Q: What is the starting design, and how does it sit?

A: It is an 88-residue minibinder against TsaB from Buchnera aphidicola, a subunit of a tRNA-modifying complex. Its second and fourth helices lie against a largely helical patch of the target. Every structure and binding effect described here is a computational prediction, not a measurement.

Target: MFKKILAIDTSMDGCSVSLLKNNFITNKFKLCKKKHTEIILPMIEKILNTCCIKINELNAIACSKGPGNFTGIRLAICIAQAMALQKKIPLIGVSTFASMAEQAWRKYATKKVLIAFDAKKKGIYWAEYVRNNNGIWEGENTEICLKTEHVNTKINKLSGSWTTVGNGWKKINFKNTKKINLISTEIVLPHAKDIITFTNLLLKKNNSLIFENIVPIY

Starting binder: NEIRDLIRRIAKVFRKIEDDDDDDDDDFEELRRLLIELIRAGKDRKRGKEARKEVKKFAKEVRKEFKDDEQAEKNIKFIERFFKIIFQ

Predicted starting complex, target first:
């Protein structure tokens, strides 16, 4: 189990940093829109100082790999890769949507999450995430960008209760049925703290050092 | 000096990447490659200290040459802090 993990998320309108030190998670979050470059590095420096941890003491680094803001995703990946390479520690890229599903679990104990992120001209970034009995989110292979009018077709193929996450739901008009019960949430931004829990579960199953070349998702 | 040359090349690529209008994956891949080269060049503590000194020197030059350029100041602040964190 990795005891000192730094997680970074600049994939959307938030700038978020989280640090695990032993069993305690410290978090910093700032709504920054287009100011990620001005905010992320001071936040990393501040959280390390607050927790009295030098960068050499980290055991692993995690970051969101997307989907999300192009510049923000690349920024976080570049920073995380540089730190991981300099300190020769594992690096894990986590889907933004997987971390948002974990946020829904943290807040509402839900295991089935439908994520819709507003992709503007491209339509809707969509994902269907299910939390397994080991606490791992499955659904990265369901991530797709689709036209808004096709979302209800996707929903109609599902059954049971699903929690909705993401800012794209404001564009989706779906009425619950006997087969399909959608439960709305306020969750629209990812937070780095929800990367750390997911990271530890993944690293627990793989004891190899990972200097991963993270492939970003736009 | 290898480190100084890498710092200049990083700064050039970073200027091209500044906003959403410059969304070229090739520029971000070049930035990533240059950062990896720089980290390898500053691998030991002596080379890391040299890298921090070179970025401070470069930052003074940029601030002199591009006085009152808000975007240049933002870029150099990012580069300075990046090096401070990476090459402690």
């Amino acid at each position: 189990m990795f005891k000192k993990i730094l997680a970074i998320d600049t994939s959307m309108d938030g700038c978020s940093v989280s640090l695990l030190k032993n069993n305690f998670i410290t978090n910093k979050f700032k709504l920054c829109k287009k100011k990620h470059t001005e905010i992320i590095l001071p936040m990393i420096e501040k959280i390390l100082n607050t927790c009295c941890i030098k960068i050499n003491e980290l055991n692993a680094i995690a970051c969101s790999k997307g989907p999300g803001n192009f510049t923000g995703i690349r920024l976080a990946i570049c920073i995380a890769q540089a730190m991981a390479l300099q300190k020769k520690i594992p690096l894990i890229g986590v889907s933004t949507f997987a971390s948002m599903a974990e946020q829904a679990w943290r807040k509402y104990a839900t295991k089935k999450v439908l994520i819709a992120f507003d992709a503007k001209k491209k339509g809707i970034y969509w994902a269907e995430y299910v939390r397994n009995n080991n606490g791992i989110w499955e659904g990265e292979n369901t991530e797709i960008c689709l036209k808004t009018e096709h979302v209800n077709t996707k929903i109609n193929k599902l059954s049971g209760s699903w929690t909705t996450v993401g800012n794209g739901w404001k564009k989706i008009n779906f009425k619950n049925t006997k087969k399909i019960n959608l439960i709305s949430t306020e969750i629209v931004l990812p937070h780095a703290k929800d990367i750390i829990t997911f990271t530890n579960l993944l690293l627990k199953k793989n004891n190899s050092l990972i200097f991963e070349n993270i492939v970003p998702i736009y | 000096n290898e480190i100084r040359d890498l710092i200049r090349r990083i700064a050039k690529v970073f200027r091209k990447i500044e906003d959403d209008d410059d969304d070229d994956d090739d520029d971000f891949e070049e930035l990533r490659r240059l950062l990896i080269e720089l980290i390898r060049a500053g691998k030991d503590r002596k080379r890391g200290k040299e890298a921090r000194k070179e970025v401070k020197k470069f930052a003074k030059e940029v601030r002199k040459e591009f006085k009152d350029d808000e975007q240049a100041e933002k870029n150099i602040k990012f580069i300075e802090r990046f090096f401070k964190i990476i090459f402690q």

Q: The first mutant changes L to V at position 31 and Q to F at position 88. Binder L31 grazes target C78, and binder Q88 rests on target I55. What happens?

A: The pair is expected to reduce affinity. V31 packs against C78, but F88 finds no stable partner and binder I86 loses contacts, so the helix end may be unsettled.

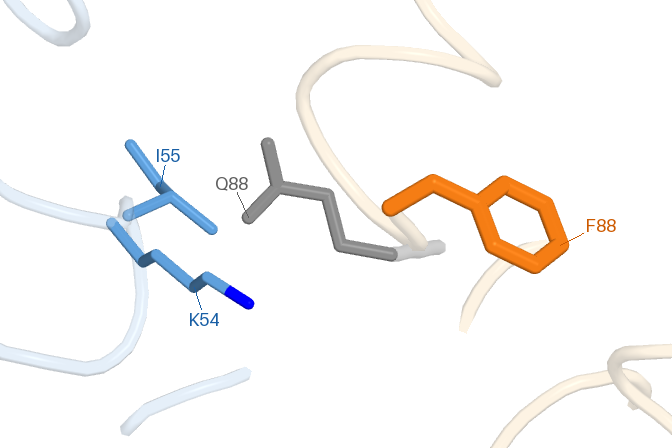
Q88F near target K54 and I55, with the old side chain gray, the new one orange and target residues blue. Only one of the repeated predictions is pictured each time, with dashes for its possible hydrogen bonds; the text goes by what most predictions agree on, which may be fewer bonds.

Q: What about K to R at position 84, where the lysine packs and forms a salt bridge with target E45?

A: It is predicted to be neutral. Arginine keeps the bridge, so positive charge probably suffices. The starting design stays.

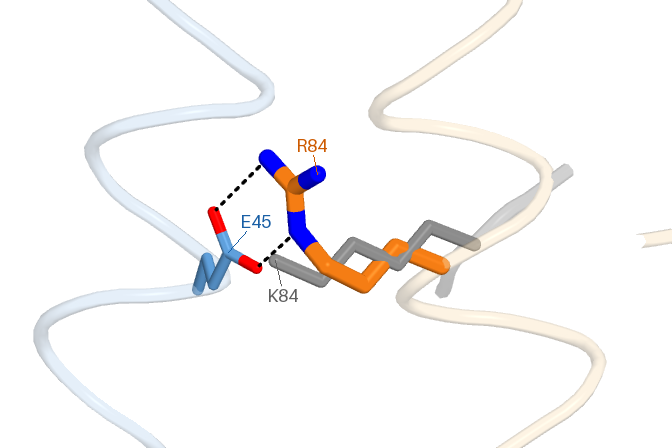
K84R beside target E45.

Q: And D to E at position 23, a loop residue lying against target F70?

A: This substitution is expected to enhance affinity and is carried forward. E23 still touches F70, and binder L31 now packs on target C78. The longer side chain may let the binder settle closer.

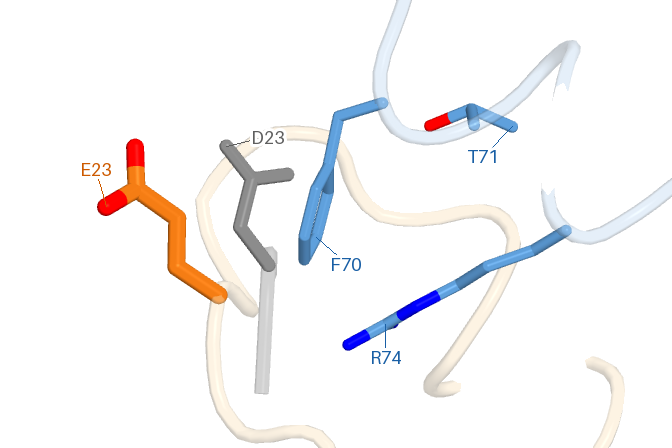
D23E with target F70, T71 and R74.

Q: Binder F82 nestles against target L41, I79 and A82. How does F to Y fare there?

A: Against the best design so far, it is predicted to be deleterious. Y82 only brushes L41 and A82, probably because its hydroxyl fits poorly among nonpolar side chains.

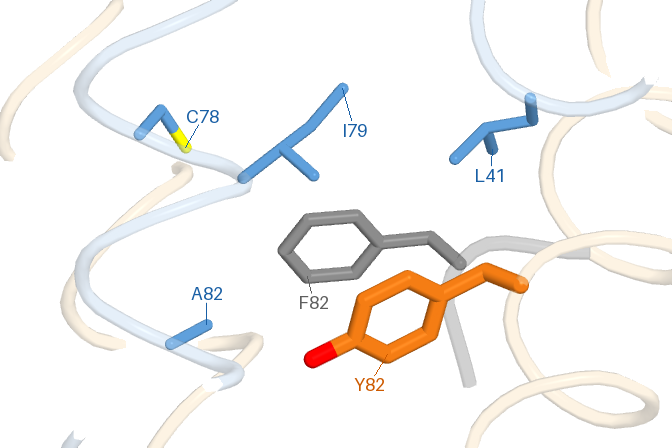
F82Y among target L41, C78, I79 and A82.

Q: Next come R to V at position 32 and I to K at position 85. The arginine hydrogen-bonds to target Q81 and the I214 backbone; the isoleucine touches target L41, E45 and M83.

A: This mutant is expected to reduce affinity sharply, and no reliable bound arrangement emerges. Burying lysine's charge is a plausible cause, though the loss of R32 could contribute.

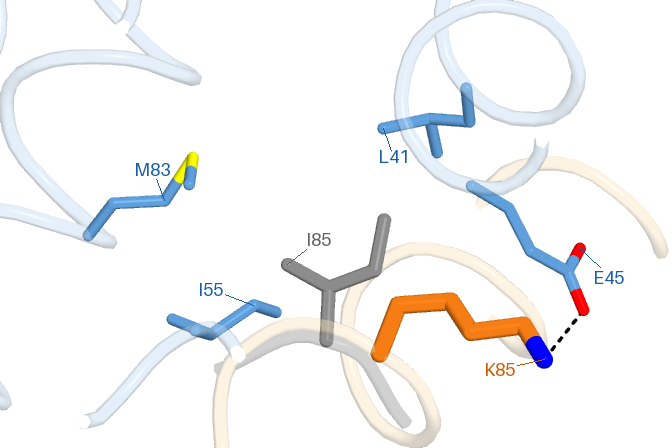
I85K with target L41, E45, I55 and M83.

Q: What of L to I at position 35 with F to M at position 78? The leucine skims target C78 and A82; the ring covers target T37, L41, L75 and I79.

A: Together they are predicted to be deleterious. I35 packs on A82, but M78 keeps only T37, and the salt bridges to target R74 and E38 vanish. Methionine may fill this hollow less well than a ring.

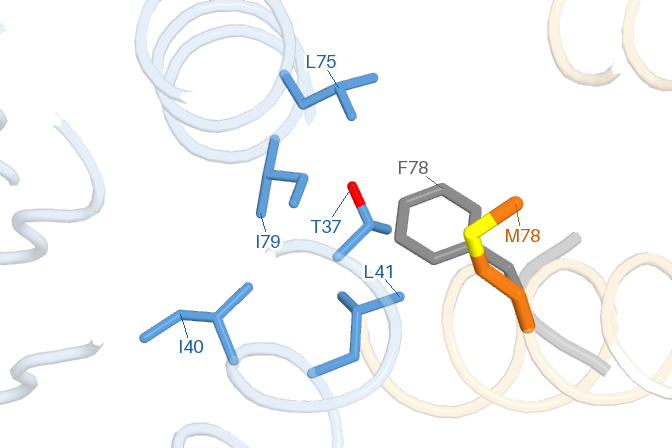
F78M with target T37, I40, L41, L75 and I79.

Q: Consider K to H at position 43, near target K88, plus K to Y at position 74, which pairs with target E38.

A: They are expected to reduce affinity. H43 hardly reaches target Q86, and Y74 touches E38 without a salt bridge. Losing that attraction may outweigh any relief of repulsion from K88.

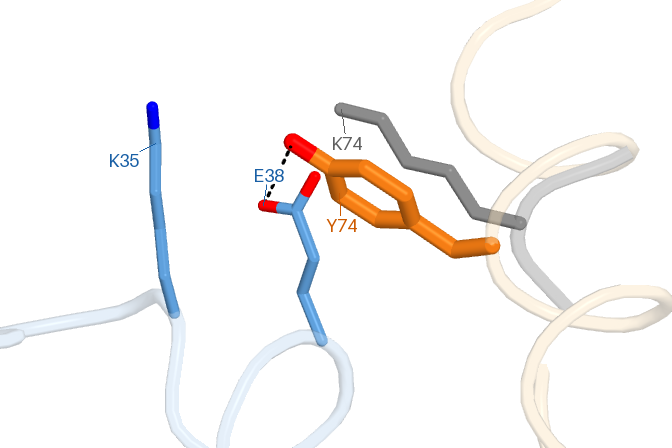
K74Y near target K35 and E38.

Q: Suppose D to Y at position 24 accompanies F to Y at position 82. Binder D24 makes a backbone hydrogen bond with target R74, and binder F82 contacts target L41, I79 and A82.

A: The combination is predicted to be strongly deleterious. Y24 merely grazes target F70, the hydrogen bond is gone, and Y82 retains only A82. Since F82Y alone costs less, D24Y apparently adds harm.

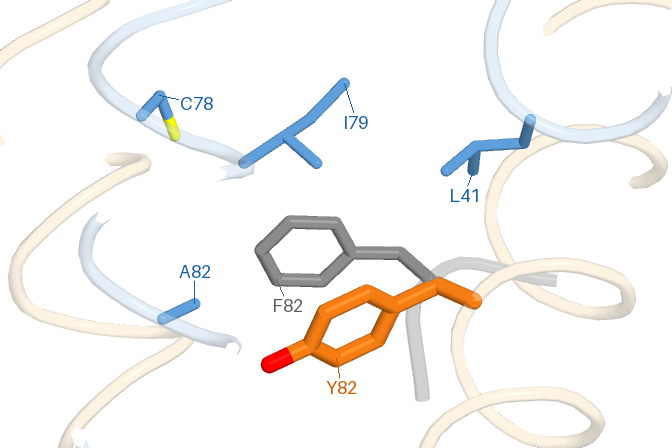
F82Y with target L41, C78, I79 and A82.

Q: Binder D25 forms a salt bridge with target R74 and a hydrogen bond with target Y218. What does D to W do?

A: It is expected to reduce affinity. Tryptophan lies against target R74, P216 and Y218, but that packing seemingly cannot replace the polar bonds.

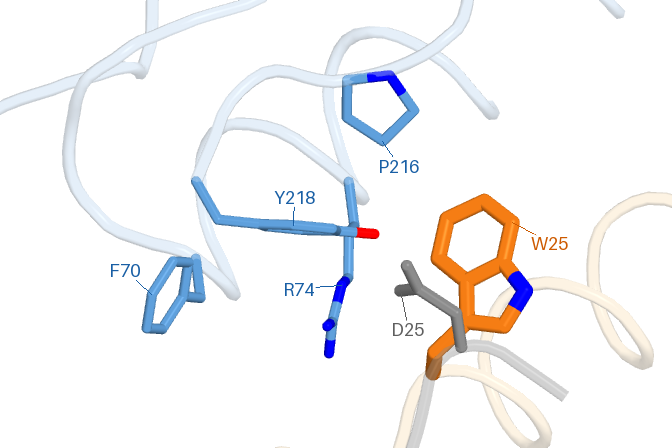
D25W with target F70, R74, P216 and Y218.

Q: How about L to F at position 35 and I to M at position 39? The leucine lightly touches target C78 and A82, while the isoleucine meets target L85 and Q86.

A: The prediction is neutral. F35 packs on C78 while M39 only skims A82 and Q86, so a gain may offset a loss.

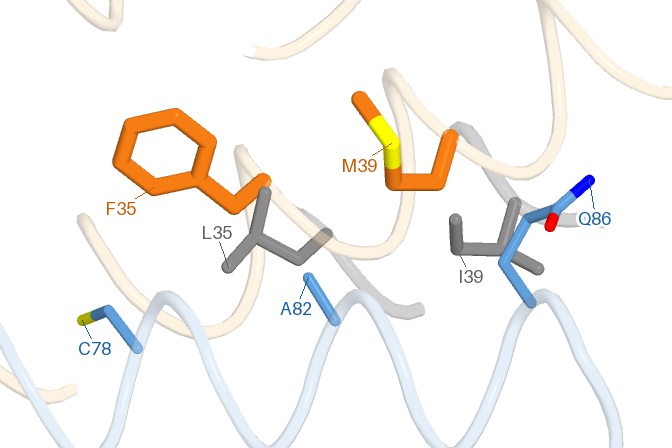
I39M and L35F with target C78, A82 and Q86, the old binder overlaid on the new pose.

Q: Take R to T at position 81 and I to M at position 86. The arginine touches target L41 and P42 and bridges to target E45; the isoleucine contacts target A82, M83 and Q86.

A: This mutant is predicted to be beneficial and becomes the best design so far. T81 keeps L41 and P42 without the bridge, M86 lies against target I55 and M83, and binder F28 gains target L75. Better nonpolar fit may be responsible, but neither substitution can be credited alone.

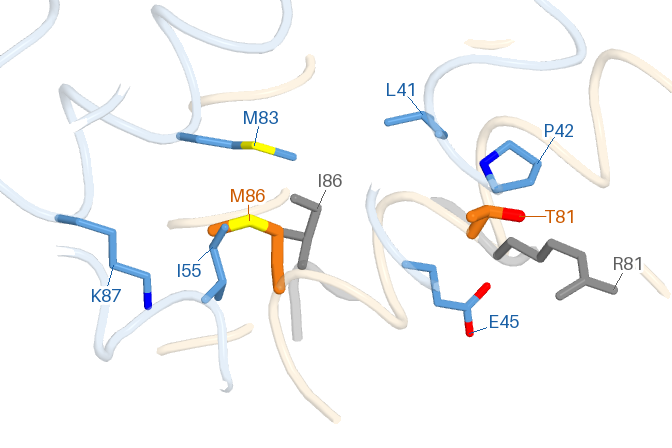
I86M and R81T with target L41, P42, E45, I55, M83 and K87, the old binder overlaid on the new pose.

Q: Now R to L at position 32, which leans on target Q81, joins K to R at position 84, paired with target E45.

A: No real change in affinity is expected. L32 packs on target Q81 and A82, and R84 preserves the bridge. Position 32 apparently can do without a charge.

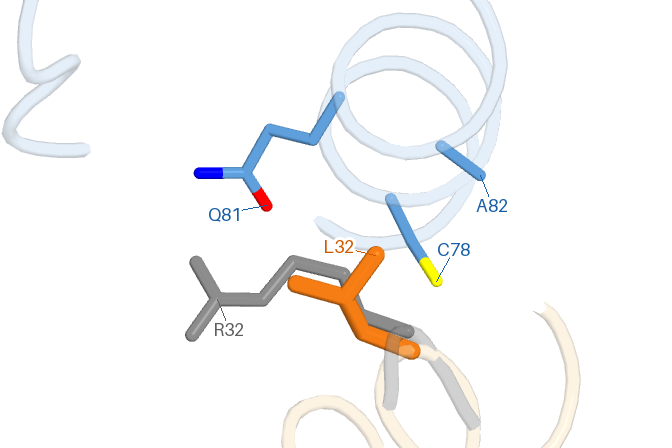
R32L with target C78, Q81 and A82.

Q: What if R to N at position 15, which has no steady target contact, is combined with K to R at position 84, again facing target E45?

A: The pair is expected to enhance affinity, and both are kept. N15 has no lasting partner either, and R84 holds the same bridge, so the contacts do not explain the gain. K84R looked neutral earlier, which hints at R15N without isolating it.

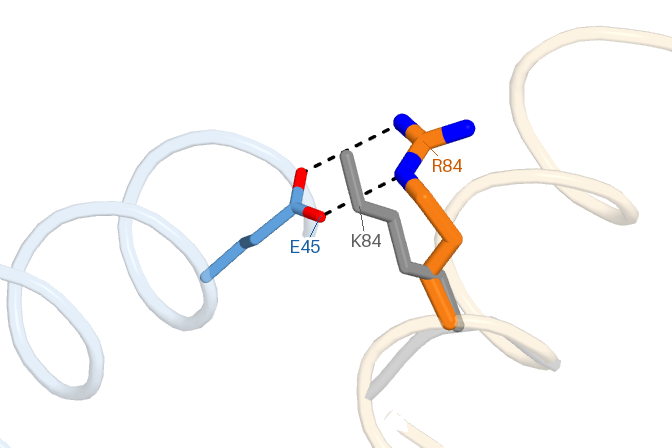
K84R opposite target E45.

Q: And I to M at position 39 by itself, where isoleucine now touches target A82 and Q86?

A: It is predicted to be deleterious. Methionine has the same neighbors, leaving the cause unclear. A branched side chain may fit better, with F35 perhaps compensating earlier.

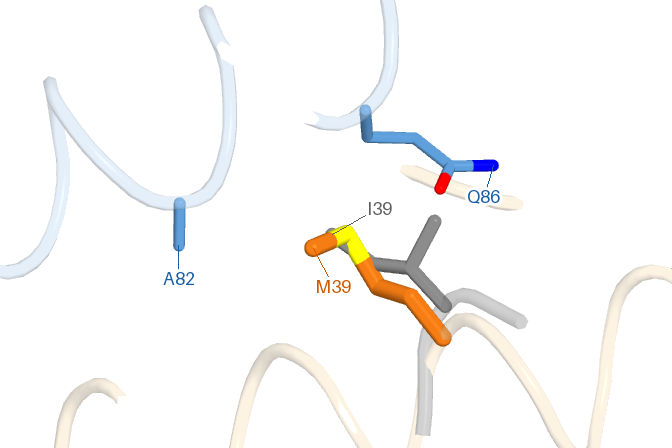
I39M beside target A82 and Q86.

Q: What follows from E to R at position 18 and Q to N at position 88? The glutamate hydrogen-bonds to target T37 near the like-charged E38; the glutamine brushes target N49, I53 and K54.

A: This mutant is predicted to be neutral and is not kept. R18 makes a backbone hydrogen bond with target T71, N88 grazes K54, and binder D19 gains target K34, K35 and H36. These may simply replace what is lost.

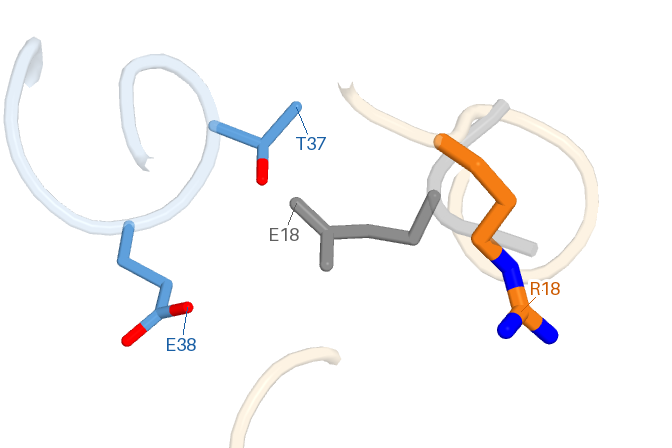
E18R near target T37 and E38.

Q: What about E to R at position 18, giving up that same glutamate on target T37, with K to E at position 43, which rests on target Q86?

A: Affinity is expected to stay about level. R18 scarcely touches target T71, while E43 hydrogen-bonds to Q86 and forms a salt bridge with target K87. Such peripheral bonds may add little because water competes for them.

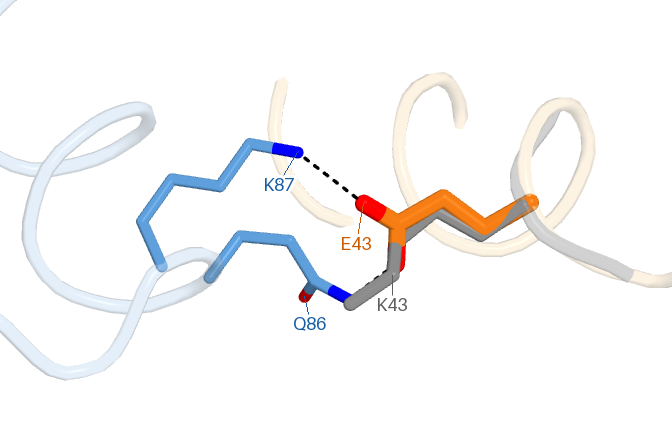
K43E with target Q86 and K87.

Q: Which design is best overall?

A: The one carrying R15N, D23E, R81T, K84R and I86M. It has a confidently modelled interface and is expected to enhance affinity greatly over the start.

Final binder: NEIRDLIRRIAKVFNKIEDDDDEDDDDFEELRRLLIELIRAGKDRKRGKEARKEVKKFAKEVRKEFKDDEQAEKNIKFIETFFRIMFQ

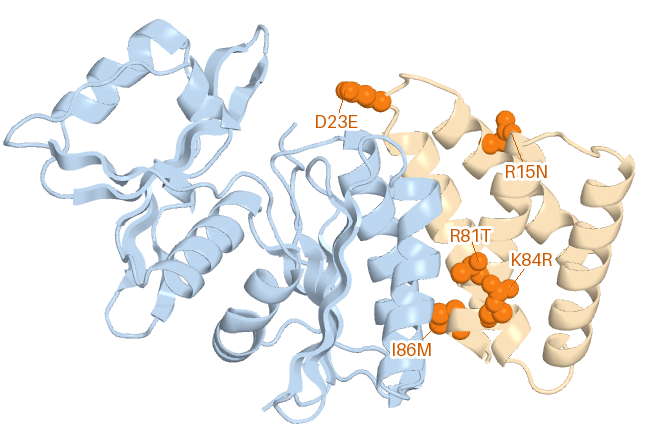
The final complex, with the target pale blue, the binder pale orange and the changed side chains as orange spheres.

Q: What does this target want from a binder?

A: The predictions favor a nonpolar core: phenylalanine at binder positions 28, 78 and 82, isoleucine at 39 and 85, and T81 together with M86, covering the target around L41, L75, I79 and M83. Around it, they favor binder E23 on target F70, binder D25 facing target R74, binder K74 facing target E38, and lysine or arginine at 84 facing target E45.

They disfavor tyrosine at binder position 82, tryptophan at 25 and methionine alone at 39. Less certainly, because these come in pairs, they argue against lysine at 85, methionine at 78, tyrosine at 24 or 74, and phenylalanine at 88.